# Mutating a nanobody against a polymerase nucleotidyl transferase domain-containing protein

The target is a polymerase nucleotidyl transferase domain-containing protein from Acidobacteriota.

Target sequence: MQDFILAKRAEIADLCRKHHVRRLSIFGSAVRGDFDPATSDIDLLVEFSPQQVSGYSKNFWALEDSIVRLFGRKVDLIAEGSIKNPYILRRIQEQRQQLYAA

Starting nanobody: QVQLQESGGGLVQAGGSLRLSCAVSGSIIDPNLMGWYRQAPGKQREFVASIFSNGITNYRDSVKGRFTISRDNAKNTVYLQMNSLKPEDTAVYYCNAKGFTDTETLDIYNYWGQGTQVTVSS

Predicted structure:
């Protein structure tokens, strides 16, 4: 996992608590050895608390926007359950690293 | 090769309705986010609406309550129902899809259509 992401773990945890996140994980180039500081996006997988009923969509987009501002770069925030392809799911599971758990 | 094909644009009087469609074909895998942007002459492209495959939606404030985004996951198709159209909605509307290109790298790419013109006369 890239050092600049680890340096912001406390801020990420605060945002996750604010937006009722159950689990946040990182995958893609930021956990592989091929991250390009000039061009690479930060790819995140989010699971919200099961009791989050109202404001789910608002919390999702507010969280993504806040993380973009925190790092000053493009973030791809992906909701748990939005990925259907079983090969993609397996690859994410193999490489994902946890940033936050409630 | 990924193709996004917009349809449903046209000329409509203020207060009228249009329904835009965008079908995604080609090698995109799990287009997890699909949506619509628009660009009026002399302005920057702006966000209109988006929807995840699990139904999470987002709207630009100025279209909330008038526009409804929906998708058919089996067809990789996104729709924009535009009601109560105003002259300020006049723009080229672009379809957008995010997805994976393959099962190995987990890289996510944005794909864009060529756009469809929506013109709202007063």
């Amino acid at each position: 996992m890239q050092d600049f992401i680890l340096a912001k773990r406390a801020e990420i945890a605060d945002l996750c608590r604010k937006h009722h996140v159950r689990r946040l994980s990182i995958f893609g180039s930021a956990v592989r050895g091929d991250f390009d500081p000039a061009t690479s996006d930060i790819d995140l997988l989010v699971e919200f608390s099961p009791q989050q009923v109202s404001g789910y969509s608002k919390n999702f987009w507010a969280l993504e926007d806040s993380i973009v501002r925190l790092f000053g770069r493009k973030v791809d925030l992906i909701a748990e359950g939005s990925i259907k392809n079983p090969y993609i799911l397996r690859r994410i599971q193999e490489q994902r690293q946890q940033l936050y758990a409630a | 090769q990924v193709q996004l094909q917009e349809s449903g644009g046209g000329l409509v009087q203020a207060g009228g309705s249009l329904r835009l469609s965008c079908a995604v074909s080609g090698s995109i895998i799990d287009p997890n986010l699909m949506g619509w942007y628009r660009q009026a002459p002399g302005k920057q492209r702006e966000f209109v609406a988006s929807i995840f495959s699990n139904g999470i939606t987002n709207y630009r404030d100025s279209v909330k309550g008038r526009f409804t985004i929906s998708r058919d996951n089996a067809k990789n198709t996104v729709y924009l129902q535009m009601n109560s159209l105003k002259p300020e909605d006049t723009a080229v509307y672009y379809c957008n899809a995010k997805g994976f290109t393959d099962t190995e790298t987990l890289d996510i790419y944005n794909y864009w259509g060529q756009g469809t013109q929506v013109t709202v006369s007063s």

The site takes in target strand residues D43 and D76 to A79 and the following loop, E80 to N85. Target helices contribute Y56, S57, F60 and W61, as well as Y87, I88, R91, I92 and Q95, while F27 and R32 come from loops. The nanobody's CDR1 and CDR2 begin against the target's E80 to N85 loop and the helix carrying W61, and CDR3 spans the strands and the helix carrying target I88.

Numbering is sequential along each chain and follows no antibody scheme. The parent sequence is the best design at each point. All structures and binding outcomes here are computed rather than measured.

## 1. L33M

L33M is predicted to leave the stability of the complex essentially unchanged, and it is not kept. This CDR1 leucine rests against target W61, whereas methionine meets the neighbouring target F60. Binder N32 and N54 gain hydrogen bonds to the target loop backbone, while binder I29 leaves target N85. Trading one aromatic partner for another appears to be a roughly even exchange.

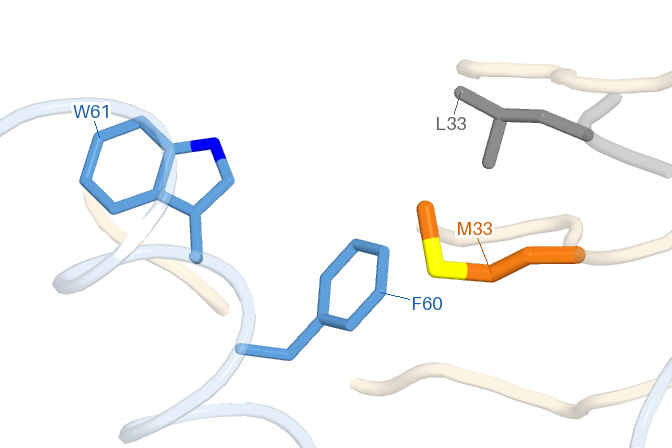
L33M beside target F60 and W61, with the old side chain in gray, the new one in orange and target residues in blue. Each close-up shows one of several predicted models, with close polar atoms joined by dashes; a bond that most other predictions lack is treated as absent in the text.

## 2. N54S

N54S is predicted to destabilize the complex, so asparagine stays. In CDR2, it only grazes target A79, G81 and S82, and the shorter serine makes no lasting contact at all. Serine may lack the reach to engage this loop, though such faint contacts are a thin explanation.

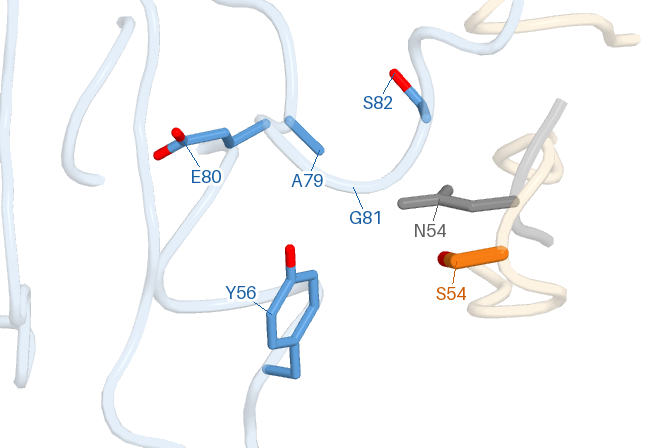
N54S with target Y56, A79, E80, G81 and S82.

## 3. N58I/D107K

Together, N58I/D107K are predicted to stabilize the complex, and this variant becomes the parent sequence. In CDR2, N58 touches target W61, while isoleucine lies along target Y56, S57 and F60. A branched hydrocarbon is a natural partner for this aromatic helix face. Binder F52 also gains target I78, and binder N54 bonds to the backbone of target G81.

In CDR3, D107K gives up a salt bridge to target R32, and the lysine finds no regular partner. The contacts point toward position 58, but this variant cannot separate the two mutations.

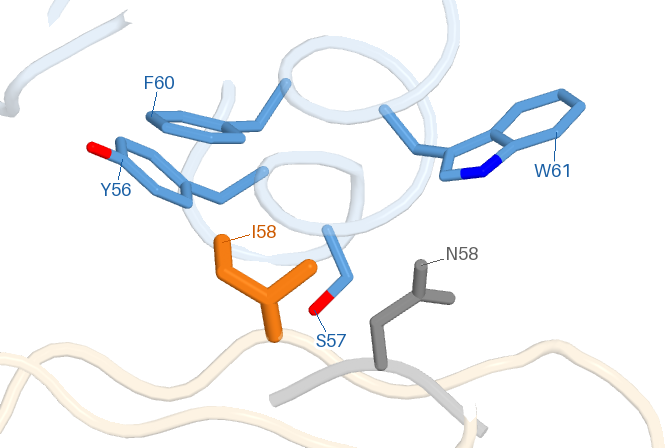
N58I with target Y56, S57, F60 and W61.

## 4. N54Y

The prediction for N54Y is a less stable complex, and the parent sequence stands. Tyrosine still lies against target G81 and S82, but loses the hydrogen bond that asparagine makes to the G81 backbone. Binder F52 also loses target I78. With both serine and tyrosine disfavored, a medium-sized amide seems the better match for this stretch of backbone.

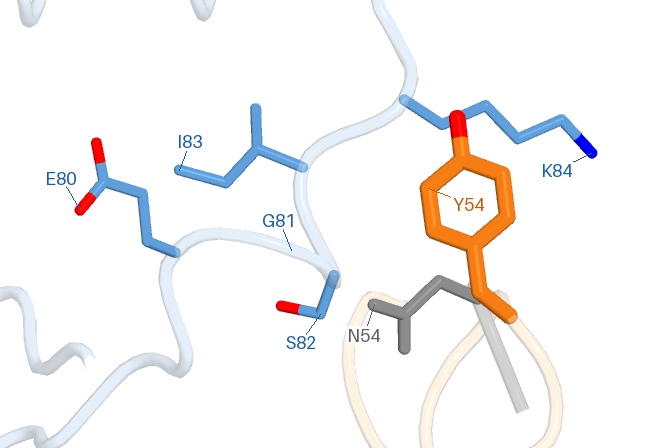
N54Y against the target loop from E80 to K84.

## 5. T103S

T103S is predicted to destabilize the complex and is dropped. This CDR3 threonine touches target Y87 and I88, whereas serine keeps only Y87. The missing methyl group probably helps cover that nonpolar patch, and a new contact between binder L106 and target I88 does not appear to compensate.

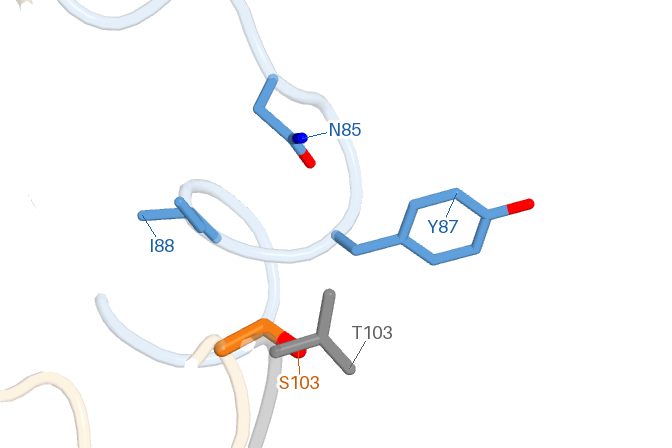
T103S with target N85, Y87 and I88.

## 6. N32I

N32I is predicted to stabilize the complex, and it joins N58I/D107K in the parent sequence. The CDR1 asparagine hydrogen-bonds to target S82, while isoleucine settles against target I78 and I83. Burying these aliphatic side chains plausibly outweighs a polar bond that water could also supply. The gain comes even though binder N54 loses its bond to the target G81 backbone.

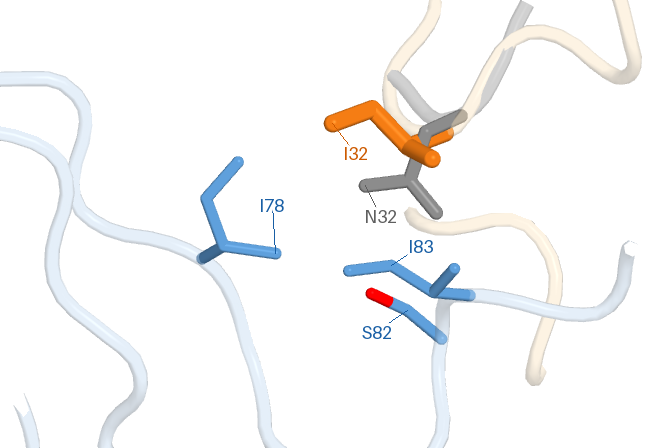
N32I with target I78, S82 and I83.

## 7. D102S/T105P

With D102S/T105P, the modelled complex is destabilized, and neither CDR3 mutation is kept. Binder position 102 is marginal either way, brushing target I88 as aspartate and target R91 as serine. Binder T105 makes a backbone hydrogen bond to target R32, whereas proline only skims target R32 and D34. The backbone of binder L106 takes up a bond to R32 instead. Either mutation could be responsible on this evidence.

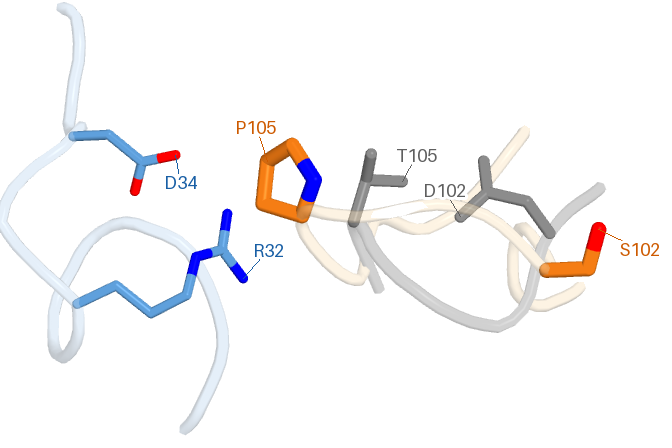
T105P and D102S, shown with target R32 and D34.

## 8. T105P

On its own, T105P is also predicted to destabilize the complex, so threonine remains. Proline contacts target R32, but the backbone hydrogen bond again passes to binder L106. As in the double mutant, binder N54 loses its bond to target E80, and binder I29 leaves target N85. The penalty therefore does not require D102S. Proline restricts the backbone and has no amide hydrogen, which may alter how CDR3 seats the nanobody.

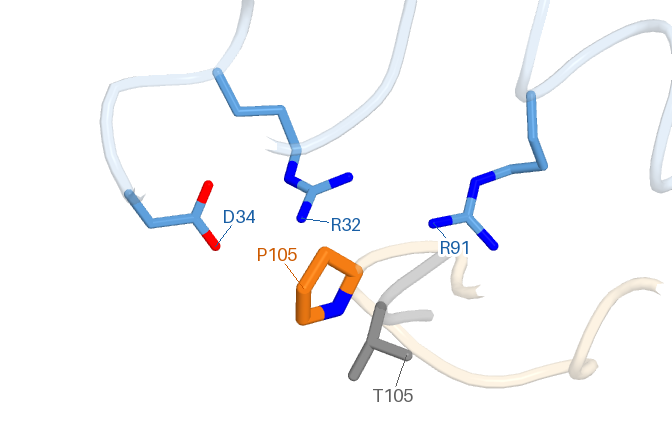
T105P with target R32, D34 and R91.

## 9. I32S

I32S is predicted to destabilize the complex severely and is discarded. Where isoleucine sits against target I78 and I83, serine hardly reaches them or target S82. A small polar side chain probably leaves the hydrophobic patch poorly covered. New contacts from binder I108 to target F27 and D43 do not rescue the variant.

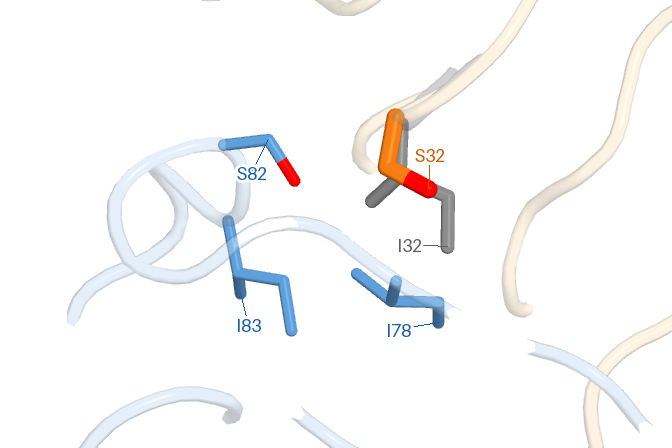
I32S with target I78, S82 and I83.

## 10. L106Y

Predicted stability is about the same with L106Y, and the parent sequence keeps leucine. This CDR3 residue nestles among target I88, R91, I92 and Q95. Tyrosine retains I88 and R91 and adds a hydrogen bond to the latter, but gives up I92 and Q95. Binder E104 and T105 lose their backbone bonds to target R91 and R32, while binder D30 gains bonds to the target loop. The gains and losses seem to cancel.

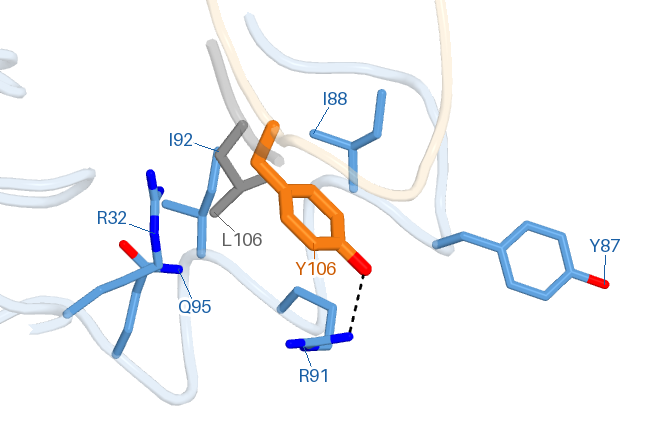
L106Y with target R32, Y87, I88, R91, I92 and Q95.

## 11. I56M

A destabilized complex is predicted for I56M, which is not carried forward. Both side chains at this CDR2 position lean on target Y56, so the local contacts do not explain the result. Elsewhere, binder framework residue K64 loses its hydrogen bond to the target S54 backbone. Methionine's greater flexibility may also make it costlier to hold in place.

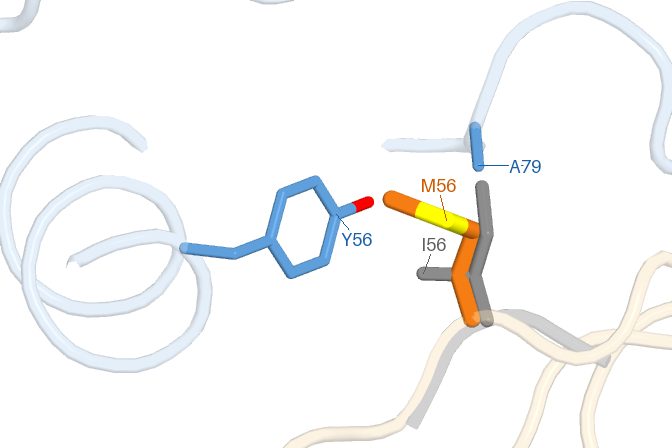
I56M with target Y56 and A79.

## 12. I32N/I58D

I32N/I58D is predicted to destabilize the complex, and both isoleucines stay. Binder N32 exchanges target I78 and I83 for contact with target S82 and a bond to its backbone. Binder D58 sits by target G55 and S57 and bonds to the backbone of target Y56 and S57, abandoning F60 and W61. Binder F47 also loses target W61.

The new hydrogen bonds apparently fail to repay the lost nonpolar burial. Since I32N reverses an earlier gain, the separate effect of I58D is uncertain.

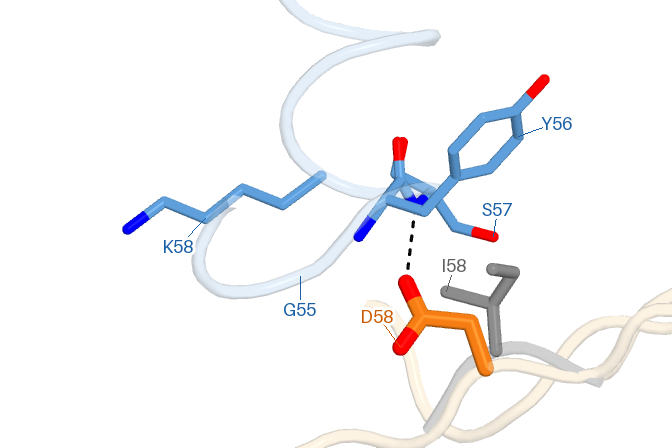
I58D with target G55, Y56, S57 and K58, the old binder superimposed on the new pose.

## 13. I32F

I32F is predicted to stabilize the complex, giving a new parent sequence with F32, I58 and K107. Phenylalanine preserves the contacts with target I78 and I83 and extends to target S82. Nearby, binder D30 gains contact with target I83 and K84, including a bond to the K84 backbone, while binder I29 leaves target N85. The broad ring likely covers this junction of strand and loop more fully than isoleucine does.

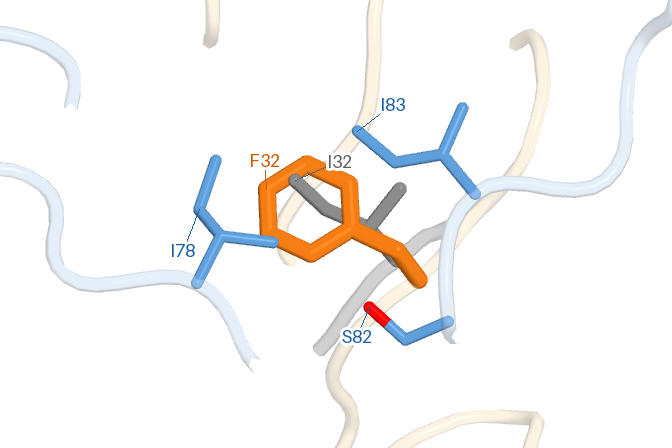
I32F with target I78, S82 and I83.

## 14. K98R/T101I

The CDR3 pair K98R/T101I is predicted to destabilize the complex and is set aside. Binder K98 forms a salt bridge with target D76, and arginine bridges to both target D76 and E64. Binder position 101 has no persistent target partner with either side chain. The contacts offer no clear reason for the loss, and they show that an added salt bridge need not improve a design.

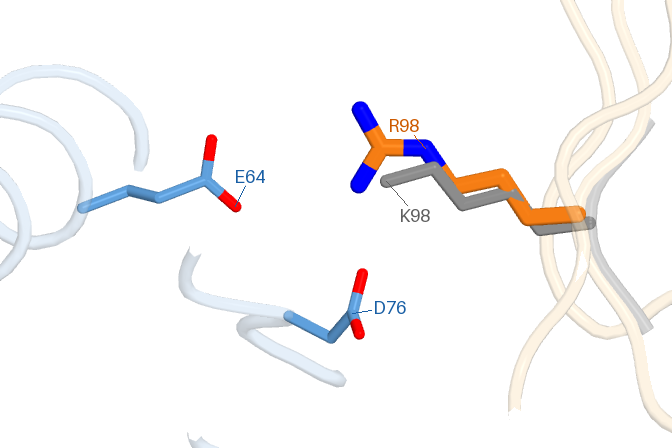
K98R with target E64 and D76.

## 15. K98R

K98R alone likewise destabilizes the predicted complex, so lysine is retained. Here arginine pairs with target E64 in place of D76, and binder K64 loses its bond to target S54. Losing D76 cannot be the whole explanation, because the previous variant keeps that bridge. The bulkier guanidinium group may simply fit this space less well than lysine's amine.

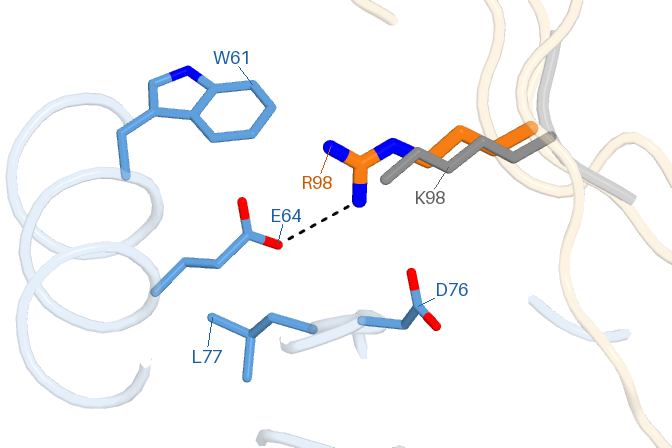
K98R with target W61, E64, D76 and L77.

## 16. T57Q/F100W

T57Q/F100W has little predicted effect on stability, and the parent sequence is unchanged. In CDR2, either residue at position 57 makes only glancing contact with target Y56 and S57. In CDR3, tryptophan meets target I83 and I88 just as phenylalanine does. Binder F32 loses target I83 and binder L106 loses target F27, so the larger ring may be redistributing contact more than adding it.

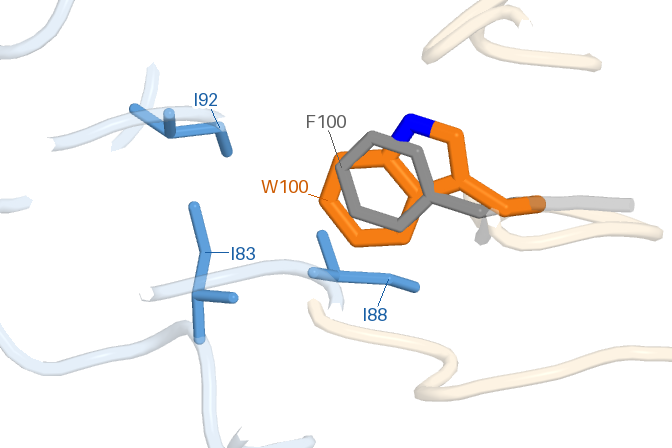
F100W with target I83, I88 and I92.

## 17. F32S/K98R

A large destabilization is predicted for F32S/K98R, and neither mutation is kept. Binder S32 touches target S82 but loses I78 and I83. Binder R98 trades target D76 for E64, bonds to the target L77 backbone and contacts target I78. Binder F52 and N54 also lose contacts. Arginine is already disfavored alone, but the size of the drop resembles I32S, suggesting that the lost hydrophobic cover matters greatly.

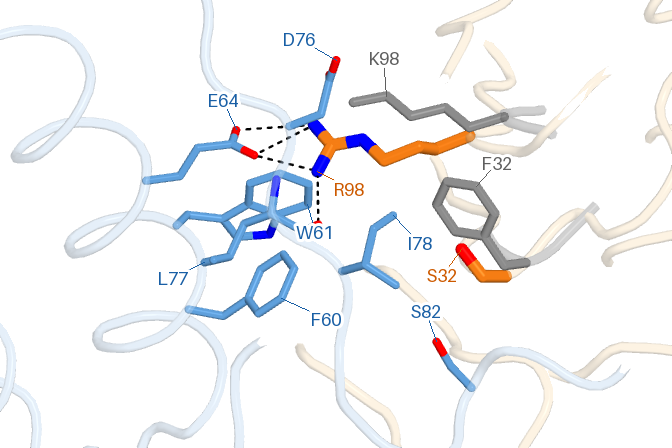
K98R and F32S with target F60, W61, E64, D76, L77, I78 and S82.

## 18. F32S/T105P

F32S/T105P is predicted to destabilize the complex strongly, leaving the parent sequence in place. Serine holds on to target I78 but loses S82 and I83. Proline again gives up the backbone bond to target R32, which shifts to binder L106. The two effects are not separated here, although every variant with serine at binder position 32 shows a large predicted loss.

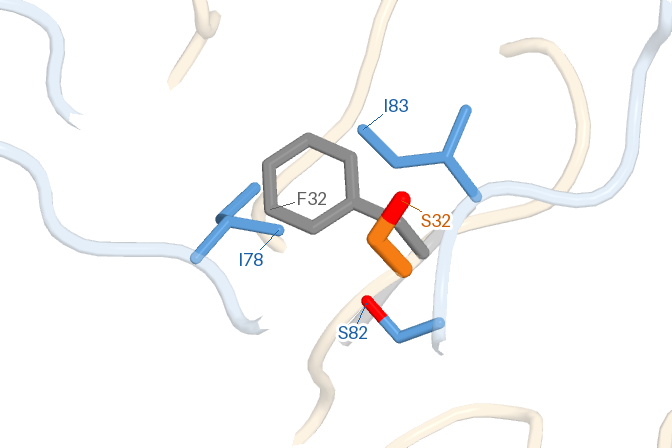
F32S with target I78, S82 and I83.

## The final design and what the target favors

The best design is variant 13, which carries N32F/N58I/D107K relative to the start. Its complex is predicted to be far more stable than the starting one, and its interface is modelled with confidence.

Final sequence: QVQLQESGGGLVQAGGSLRLSCAVSGSIIDPFLMGWYRQAPGKQREFVASIFSNGITIYRDSVKGRFTISRDNAKNTVYLQMNSLKPEDTAVYYCNAKGFTDTETLKIYNYWGQGTQVTVSS

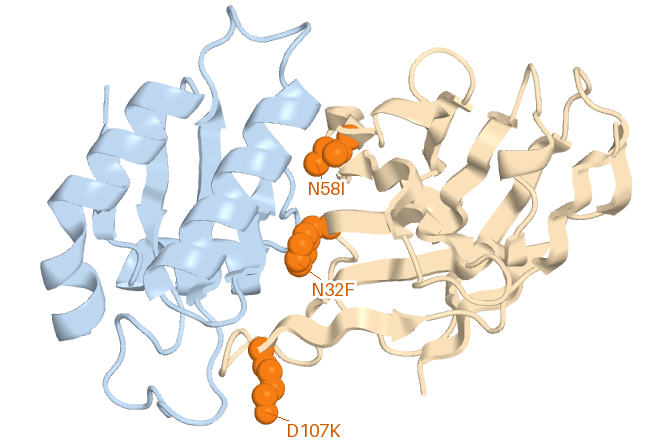
The final complex, with the target in pale blue, the binder in pale orange and the N32F, N58I and D107K side chains as orange spheres.

The clearest preference in the predictions is for a large hydrophobic side chain at binder position 32, over target I78 and I83. Phenylalanine does better than isoleucine, and isoleucine better than asparagine. The favored design also places binder I58 against the aromatic face formed by target Y56, F60 and W61, supported by binder F47, F52 and I56. The contribution of I58 is never separated from that of K107.

In CDR3, the predictions favor keeping nonpolar cover around target I88 through binder F100, T103 and L106. Larger rings at 100 and 106 appear tolerated but bring no evident gain. Around these patches, the preferred design has binder D30, S53 and N54 bonding to the target loop backbone, binder K98 paired with target D76, and the backbone of binder T105 bonded to target R32.

The predictions argue most strongly against serine at binder position 32. They also disfavor serine or tyrosine at 54, methionine at 56, arginine at 98, serine at 103 and proline at 105. Overall, they favor covering the target's hydrophobic patches closely while preserving the polar side chains around them.